# Shaping a minibinder against the Pam3 baseplate plug gp18

The target is a cyanophage baseplate Pam3 plug gp18 domain-containing protein, possibly a single domain of it.

Target sequence: MTNYAFTGNETKAITFTPTLDGTVYNASVTWNIAAQRWYITITSGDGTRLITRPMVESPADRDINLLFGVFTSTLVWREINGVIEVN

Starting binder: DLREEMKALLKAYFSGLTEEEAEHIVDIAEYGDERSAIPWLEAFLGPGVLDNPEFIRKVKELMREFRKLKSQ

Here is the predicted structure of the unmutated complex.
């Protein structure tokens, strides 16, 4: 498990490079003004966008996988801990 | 319970959903708000989901019930 800091209170977008299913991807979490919420985007190294989805927090006892259906790796926003968990 | 009601609603309108897909959408509805859940619904069910106002109304009603339970 790899953790990336994200509280939901950031004033700027965050970016990180998670390893998903054995490959490194570009991830960004950006504020969508029209939707008034954070979105996660996963982009391959060649710039292909694989995921654009609203961030949804996971409670401590349930994993809401934001990569559902695209990767075997999981990405969960544990808002109560201020982190994104990648497994 | 509310999760089973939500799954039944999804299956009534979209009979091709797998159990795993339905469970994931219910998780999104339970922990997301309407602005989070609707884009997820479009991604899984297709953009035509927004053209059924009765379905959307029922989804929003169940989401409000989820929030009531969490505020207790």

The 72-residue binder sits on the target mainly through two helices. Helix 2 lies along target loop residues, including Val56, Pro59, Arg62, Ile64 and Phe68, while helix 3 meets strand residues Arg37, Arg53 and Pro54.

All structures and changes in binding here are computed, not measured. Each round alters the parent sequence, meaning the best design so far.

## Arg3Glu

Binder Arg3, in helix 1, lies near the similarly charged target Arg62. What does reversing its charge with Arg3Glu do?

The modelled interaction gets weaker, so Arg3 stays. Glu3 finds no steady partner, and binder Pro39 loses touch with target Pro54. The local contacts do not explain why removing an apparent repulsion hurts.

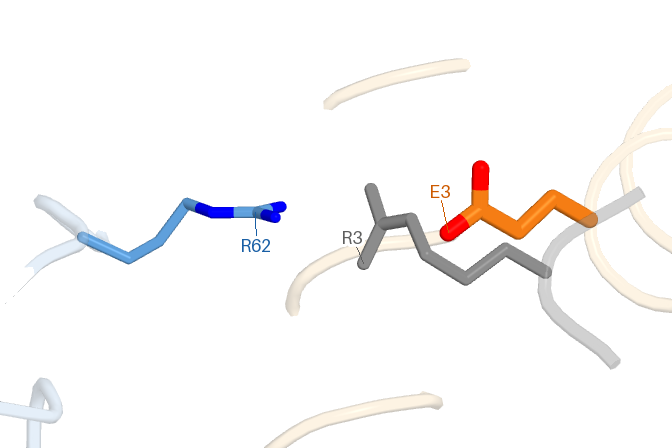
Arg3Glu beside target Arg62, with the old side chain gray, the new one orange and the target blue. Throughout, dashed lines are the polar contacts of just the one model drawn; the discussion ignores those that don't recur across predictions.

## Tyr31Asp/Gly32Phe/Ser36Trp/Trp40Met

Binder Tyr31 rests on target Pro59, Arg62 and Ile64, Gly32 grazes target Val56, Ser36 hydrogen-bonds to target Arg37, and Trp40 covers target Arg53, Pro54 and Leu66. How does Tyr31Asp/Gly32Phe/Ser36Trp/Trp40Met fare?

It ranks far worse and is dropped, with no reliable placement on the target. Lost aromatic packing and added bulk at two small positions could both contribute.

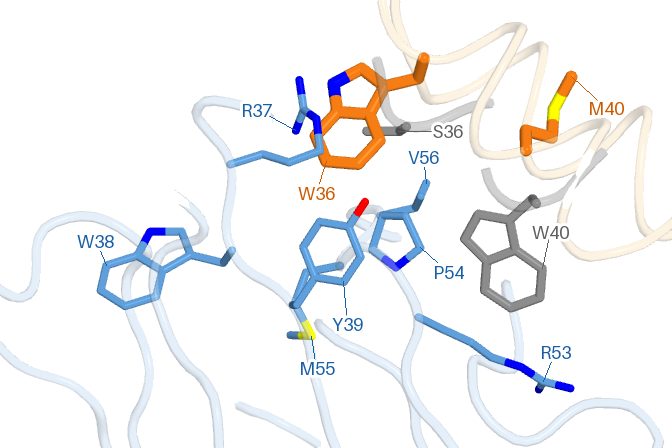
Ser36Trp/Trp40Met overlaid on the parent's pose, near target Arg37, Arg53 and Pro54.

## Glu20Ser/His24Phe/Tyr31Trp/Ser36Leu

Binder Glu20 and His24 touch target Phe68, Tyr31 lies against the loop around target Pro59, and Ser36 meets target Arg37. What follows from Glu20Ser/His24Phe/Tyr31Trp/Ser36Leu?

The set is predicted to diminish binding sharply and is discarded. The binder's position becomes uncertain, and no single substitution can be blamed.

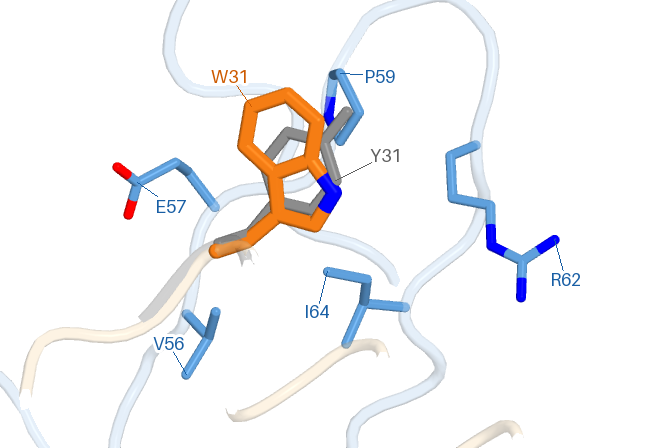
Tyr31Trp with target Pro59, Arg62 and Ile64.

## Trp40Tyr

In helix 3, binder Trp40 contacts target Arg53, Pro54 and Leu66 and hydrogen-bonds to the Pro54 backbone. What does Trp40Tyr do?

It ranks better and becomes the parent sequence. Tyr40 lies on target Arg53, Pro54 and Val56. Binder Ile28 now reaches target Ile64 and binder Phe44 reaches target Arg53, although binder Glu30 loses its salt bridge to target Arg62. The smaller ring may let its neighbours settle closer while preserving aromatic packing.

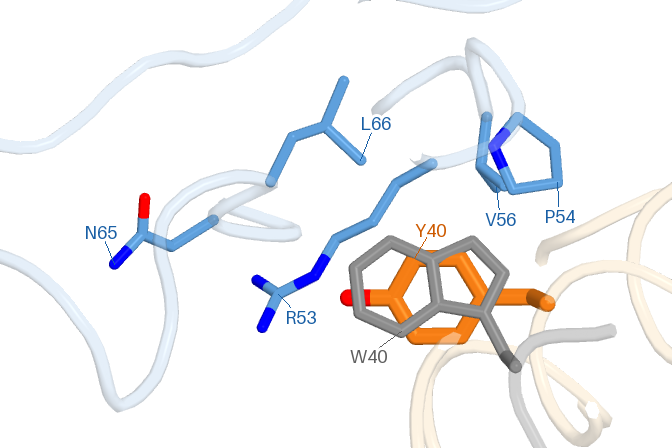
Trp40Tyr among target Arg53, Pro54, Val56 and Leu66.

## Ile28Trp

Binder Ile28, in helix 2, nestles against target Val56 and Ile64. How does this patch respond to Ile28Trp?

The variant scores far below the parent sequence, and Ile28 remains. No dependable binding arrangement emerges, perhaps because the indole ring is too large for the space.

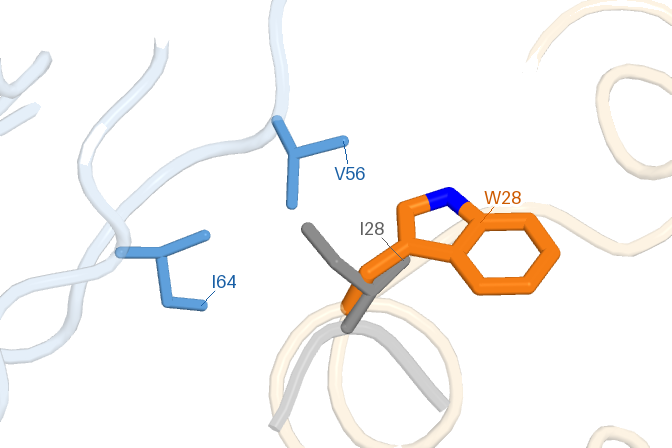
Ile28Trp next to target Val56 and Ile64.

## His24Phe

Binder His24, also in helix 2, leans on target Phe68. What happens with His24Phe alone?

The modelled interaction gets stronger, and Phe24 is carried forward. It keeps the Phe68 contact, while binder Glu30 regains its bridge to target Arg62. A nonpolar ring plausibly suits this aromatic partner better. The same substitution was in the third round's discarded set, so a group's result can conceal a useful member.

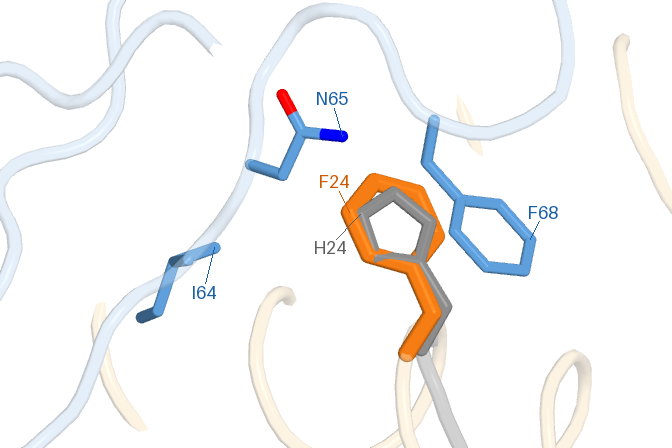
His24Phe facing target Ile64, Asn65 and Phe68.

## Arg3Trp/Phe24Val

With binder Arg3 near target Arg62 and binder Phe24 on target Phe68, where does Arg3Trp/Phe24Val rank?

It ranks far worse, and neither substitution is kept. The complex cannot be modelled with confidence. Valine may be too short to reach Phe68, though Trp3 could also be responsible.

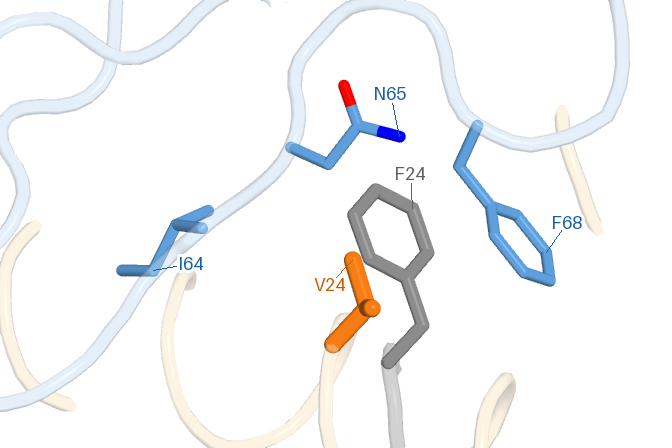
Phe24Val near target Ile64, Asn65 and Phe68.

## Pro39Glu

Binder Pro39, in helix 3, touches target Pro54. What comes of Pro39Glu?

Predicted binding is about the same, so the parent sequence stands. Glu39 keeps the Pro54 contact and hydrogen-bonds to target Tyr39. The cost of drawing a carboxylate away from water may offset that new bond.

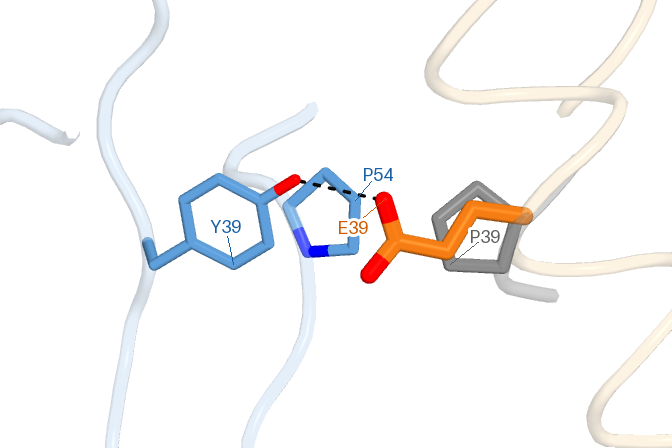
Pro39Glu with target Tyr39 and Pro54.

## Phe66Met

Binder Phe66, in helix 5, has no lasting contact with the target. Does Phe66Met matter?

The ranking is essentially unchanged, and Phe66 stays. Methionine makes no steady contact either, consistent with a position away from the interface.

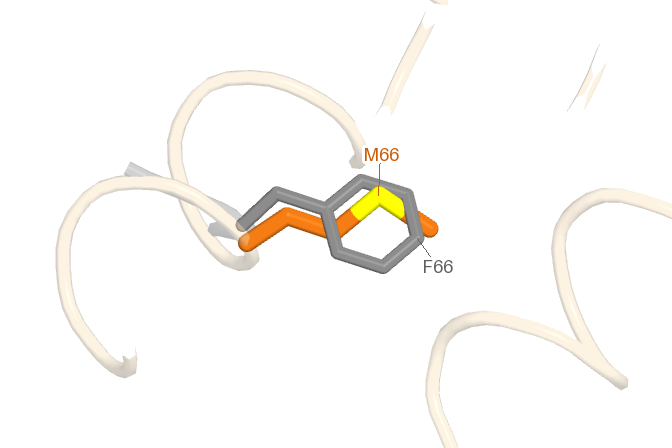
Phe66Met, with no target residue close enough to draw.

## Phe24Ile/Glu30Asp

Binder Phe24 meets target Phe68, and binder Glu30 pairs with target Arg62. What is the effect of Phe24Ile/Glu30Asp?

The modelled interaction gets much weaker, with no trustworthy pose, and the pair is dropped. Hydrophobicity and charge are preserved, which suggests that ring shape, acidic reach or both matter along helix 2.

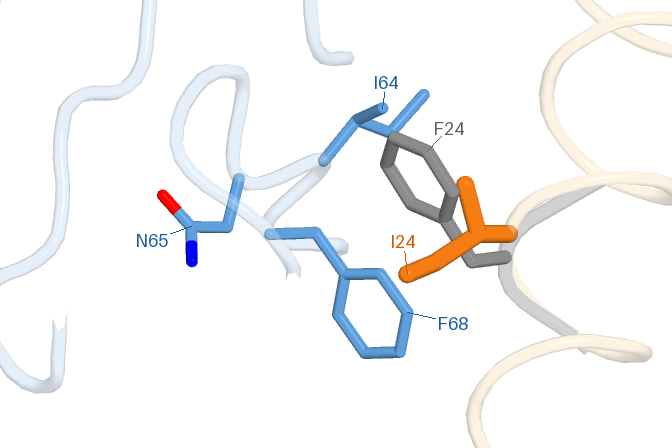
Phe24Ile overlaid on the parent's pose, beside target Ile64, Asn65 and Phe68.

## Tyr31Val/Gly32Leu

Binder Tyr31 spans target Pro59, Arg62 and Ile64, while Gly32, in the following binder loop, brushes target Val56. How does Tyr31Val/Gly32Leu compare?

It scores far below the parent sequence and is set aside. Val31 touches only target Val56, Leu32 meets target Arg37 and Pro54, and binder Asp33 loses its salt bridge to Arg37. Valine probably leaves the target loop uncovered, and leucine may disturb that bridge.

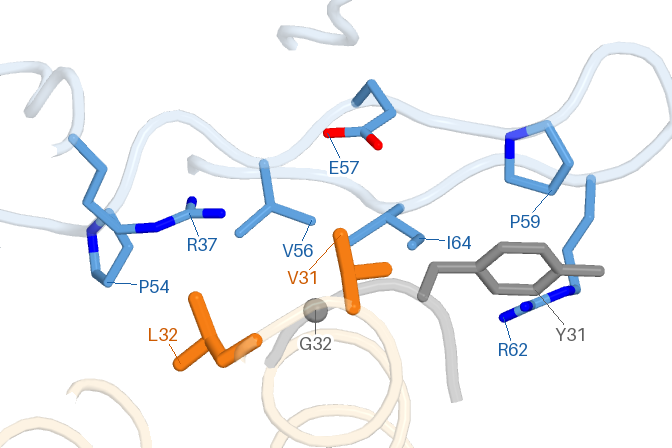
Tyr31Val/Gly32Leu among target Arg37, Pro54, Val56, Pro59 and Ile64.

## Pro39Glu/Ala43Glu

In helix 3, binder Pro39 rests on target Pro54, while Ala43 has no steady partner. What does Pro39Glu/Ala43Glu bring?

The pair is predicted to boost binding and joins the parent sequence. Glu39 again hydrogen-bonds to target Tyr39, and Glu43 forms a salt bridge with target Arg53. Since Pro39Glu alone makes little difference to the same parent, the gain likely comes from Glu43, possibly helped by Glu39.

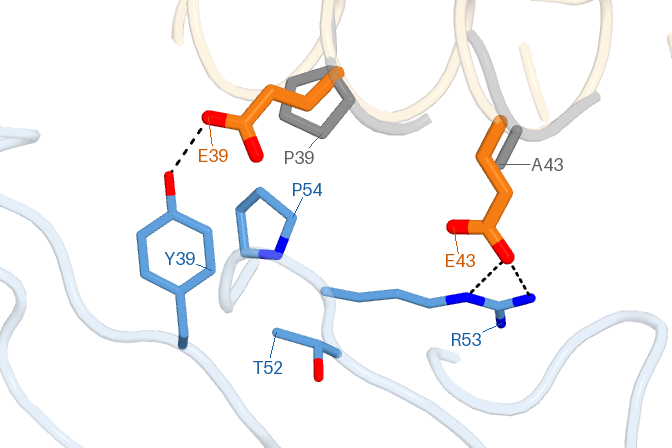
Pro39Glu/Ala43Glu opposite target Tyr39, Arg53 and Pro54.

## Ile28Glu

Binder Ile28 contacts target Val56 and Ile64. What if Ile28Glu puts a charge there?

The design ranks far worse and has no well-defined placement, so isoleucine is retained. Burying an acid against nonpolar side chains is probably costly. Together with Ile28Trp, this suggests a site selective for both size and hydrophobicity.

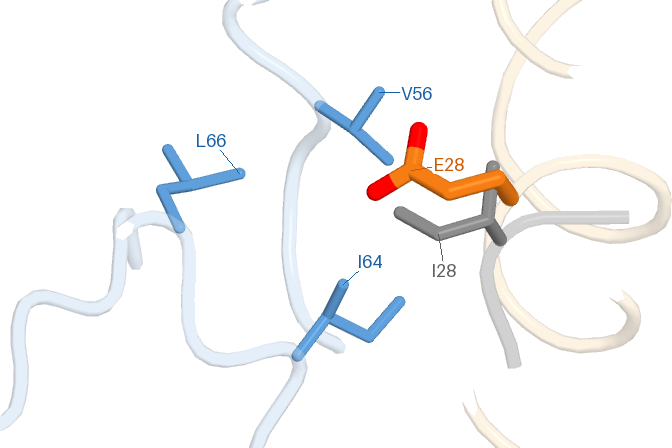
Ile28Glu beside target Val56, Ile64 and Leu66.

## Phe24Leu/Asp27Phe/Asp33Ser/Glu43Gln

Binder Phe24 touches target Phe68, and binder Asp27, Asp33 and Glu43 pair with target Arg62, Arg37 and Arg53, respectively. How does Phe24Leu/Asp27Phe/Asp33Ser/Glu43Gln turn out?

It is predicted to diminish binding greatly and is not kept. The binding geometry is unresolved. Removing the arginines' acidic partners is a plausible cause, but cannot be separated from losing the ring at position 24.

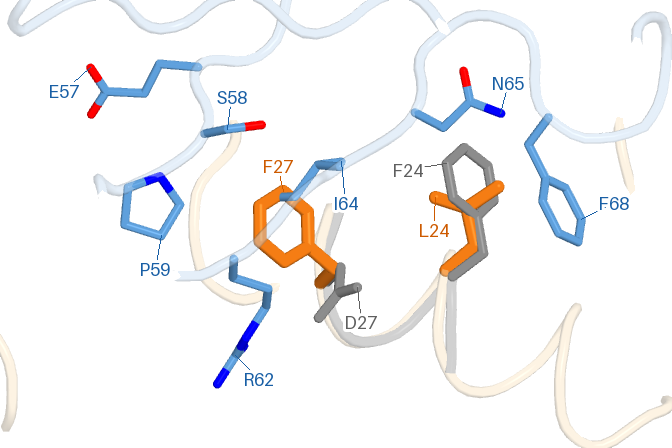
Phe24Leu/Asp27Phe overlaid on the parent's pose, near target Arg62, Ile64 and Phe68.

## Asp1Ser/Lys7Phe/Ile25Leu/Arg35Val

Binder Asp1, Lys7 and Ile25 make no steady target contact, while Arg35, in helix 3, presses against target Ala35 and the similarly charged Arg37. What results from Asp1Ser/Lys7Phe/Ile25Leu/Arg35Val?

It scores above the parent sequence, and all four substitutions are adopted. Val35 touches target Arg37, and the other three remain out of steady contact. Relief of charge repulsion may help, but no variant isolates it.

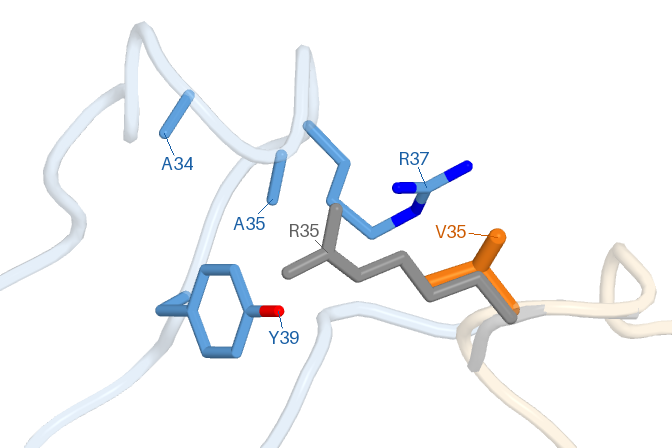
Arg35Val near target Ala35, Arg37 and Tyr39.

## Phe24Val/Tyr40Asp

Binder Phe24 lies on target Phe68, and binder Tyr40 covers target Arg53 and Pro54, now hydrogen-bonding to the latter's backbone. What does Phe24Val/Tyr40Asp do?

The modelled interaction gets far weaker, leaving the parent sequence in place. No convincing pose is found, probably because one or both rings supply packing that smaller side chains cannot.

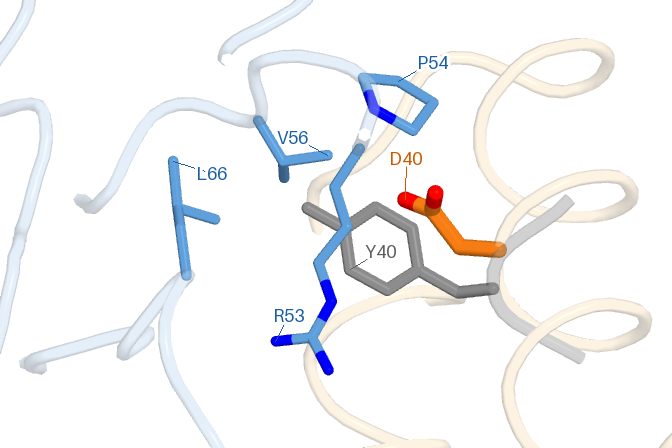
Tyr40Asp overlaid on the parent's pose, with target Arg53, Pro54 and Val56.

## What does this target want from a binder?

The best design carries Asp1Ser/Lys7Phe/His24Phe/Ile25Leu/Arg35Val/Pro39Glu/Trp40Tyr/Ala43Glu. It ranks far better than the start, and its interface is predicted with confidence.

Final binder: SLREEMFALLKAYFSGLTEEEAEFLVDIAEYGDEVSAIEYLEEFLGPGVLDNPEFIRKVKELMREFRKLKSQ

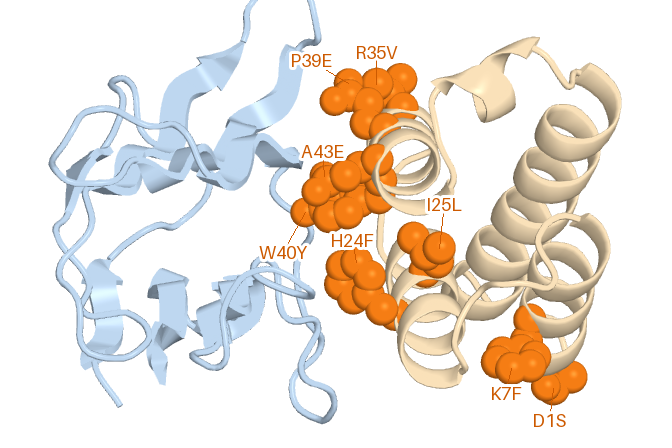
The final complex, with the target pale blue, the binder pale orange and side chains that differ from the start as orange spheres.

The predictions favor a closely fitted nonpolar centre. Single substitutions support phenylalanine at binder position 24 against target Phe68, isoleucine at 28 against target Val56 and Ile64, and tyrosine at 40 over target Arg53 and Pro54. Grouped substitutions suggest, less directly, keeping binder Tyr31 on target Pro59 and Ile64, and small residues at binder positions 32 and 36.

Around that centre, they favor acids facing arginines: binder Asp27 and Glu30 for target Arg62, binder Asp33 for target Arg37, and binder Glu43 for target Arg53. An uncharged residue at binder position 35 may also help.

They disfavor tryptophan or glutamate at binder position 28, and glutamate at 3 despite the nearby target arginine. Replacing the binder's interface rings with aliphatic or acidic side chains, or removing its paired acids, also looks best avoided, although those changes appear only in combinations.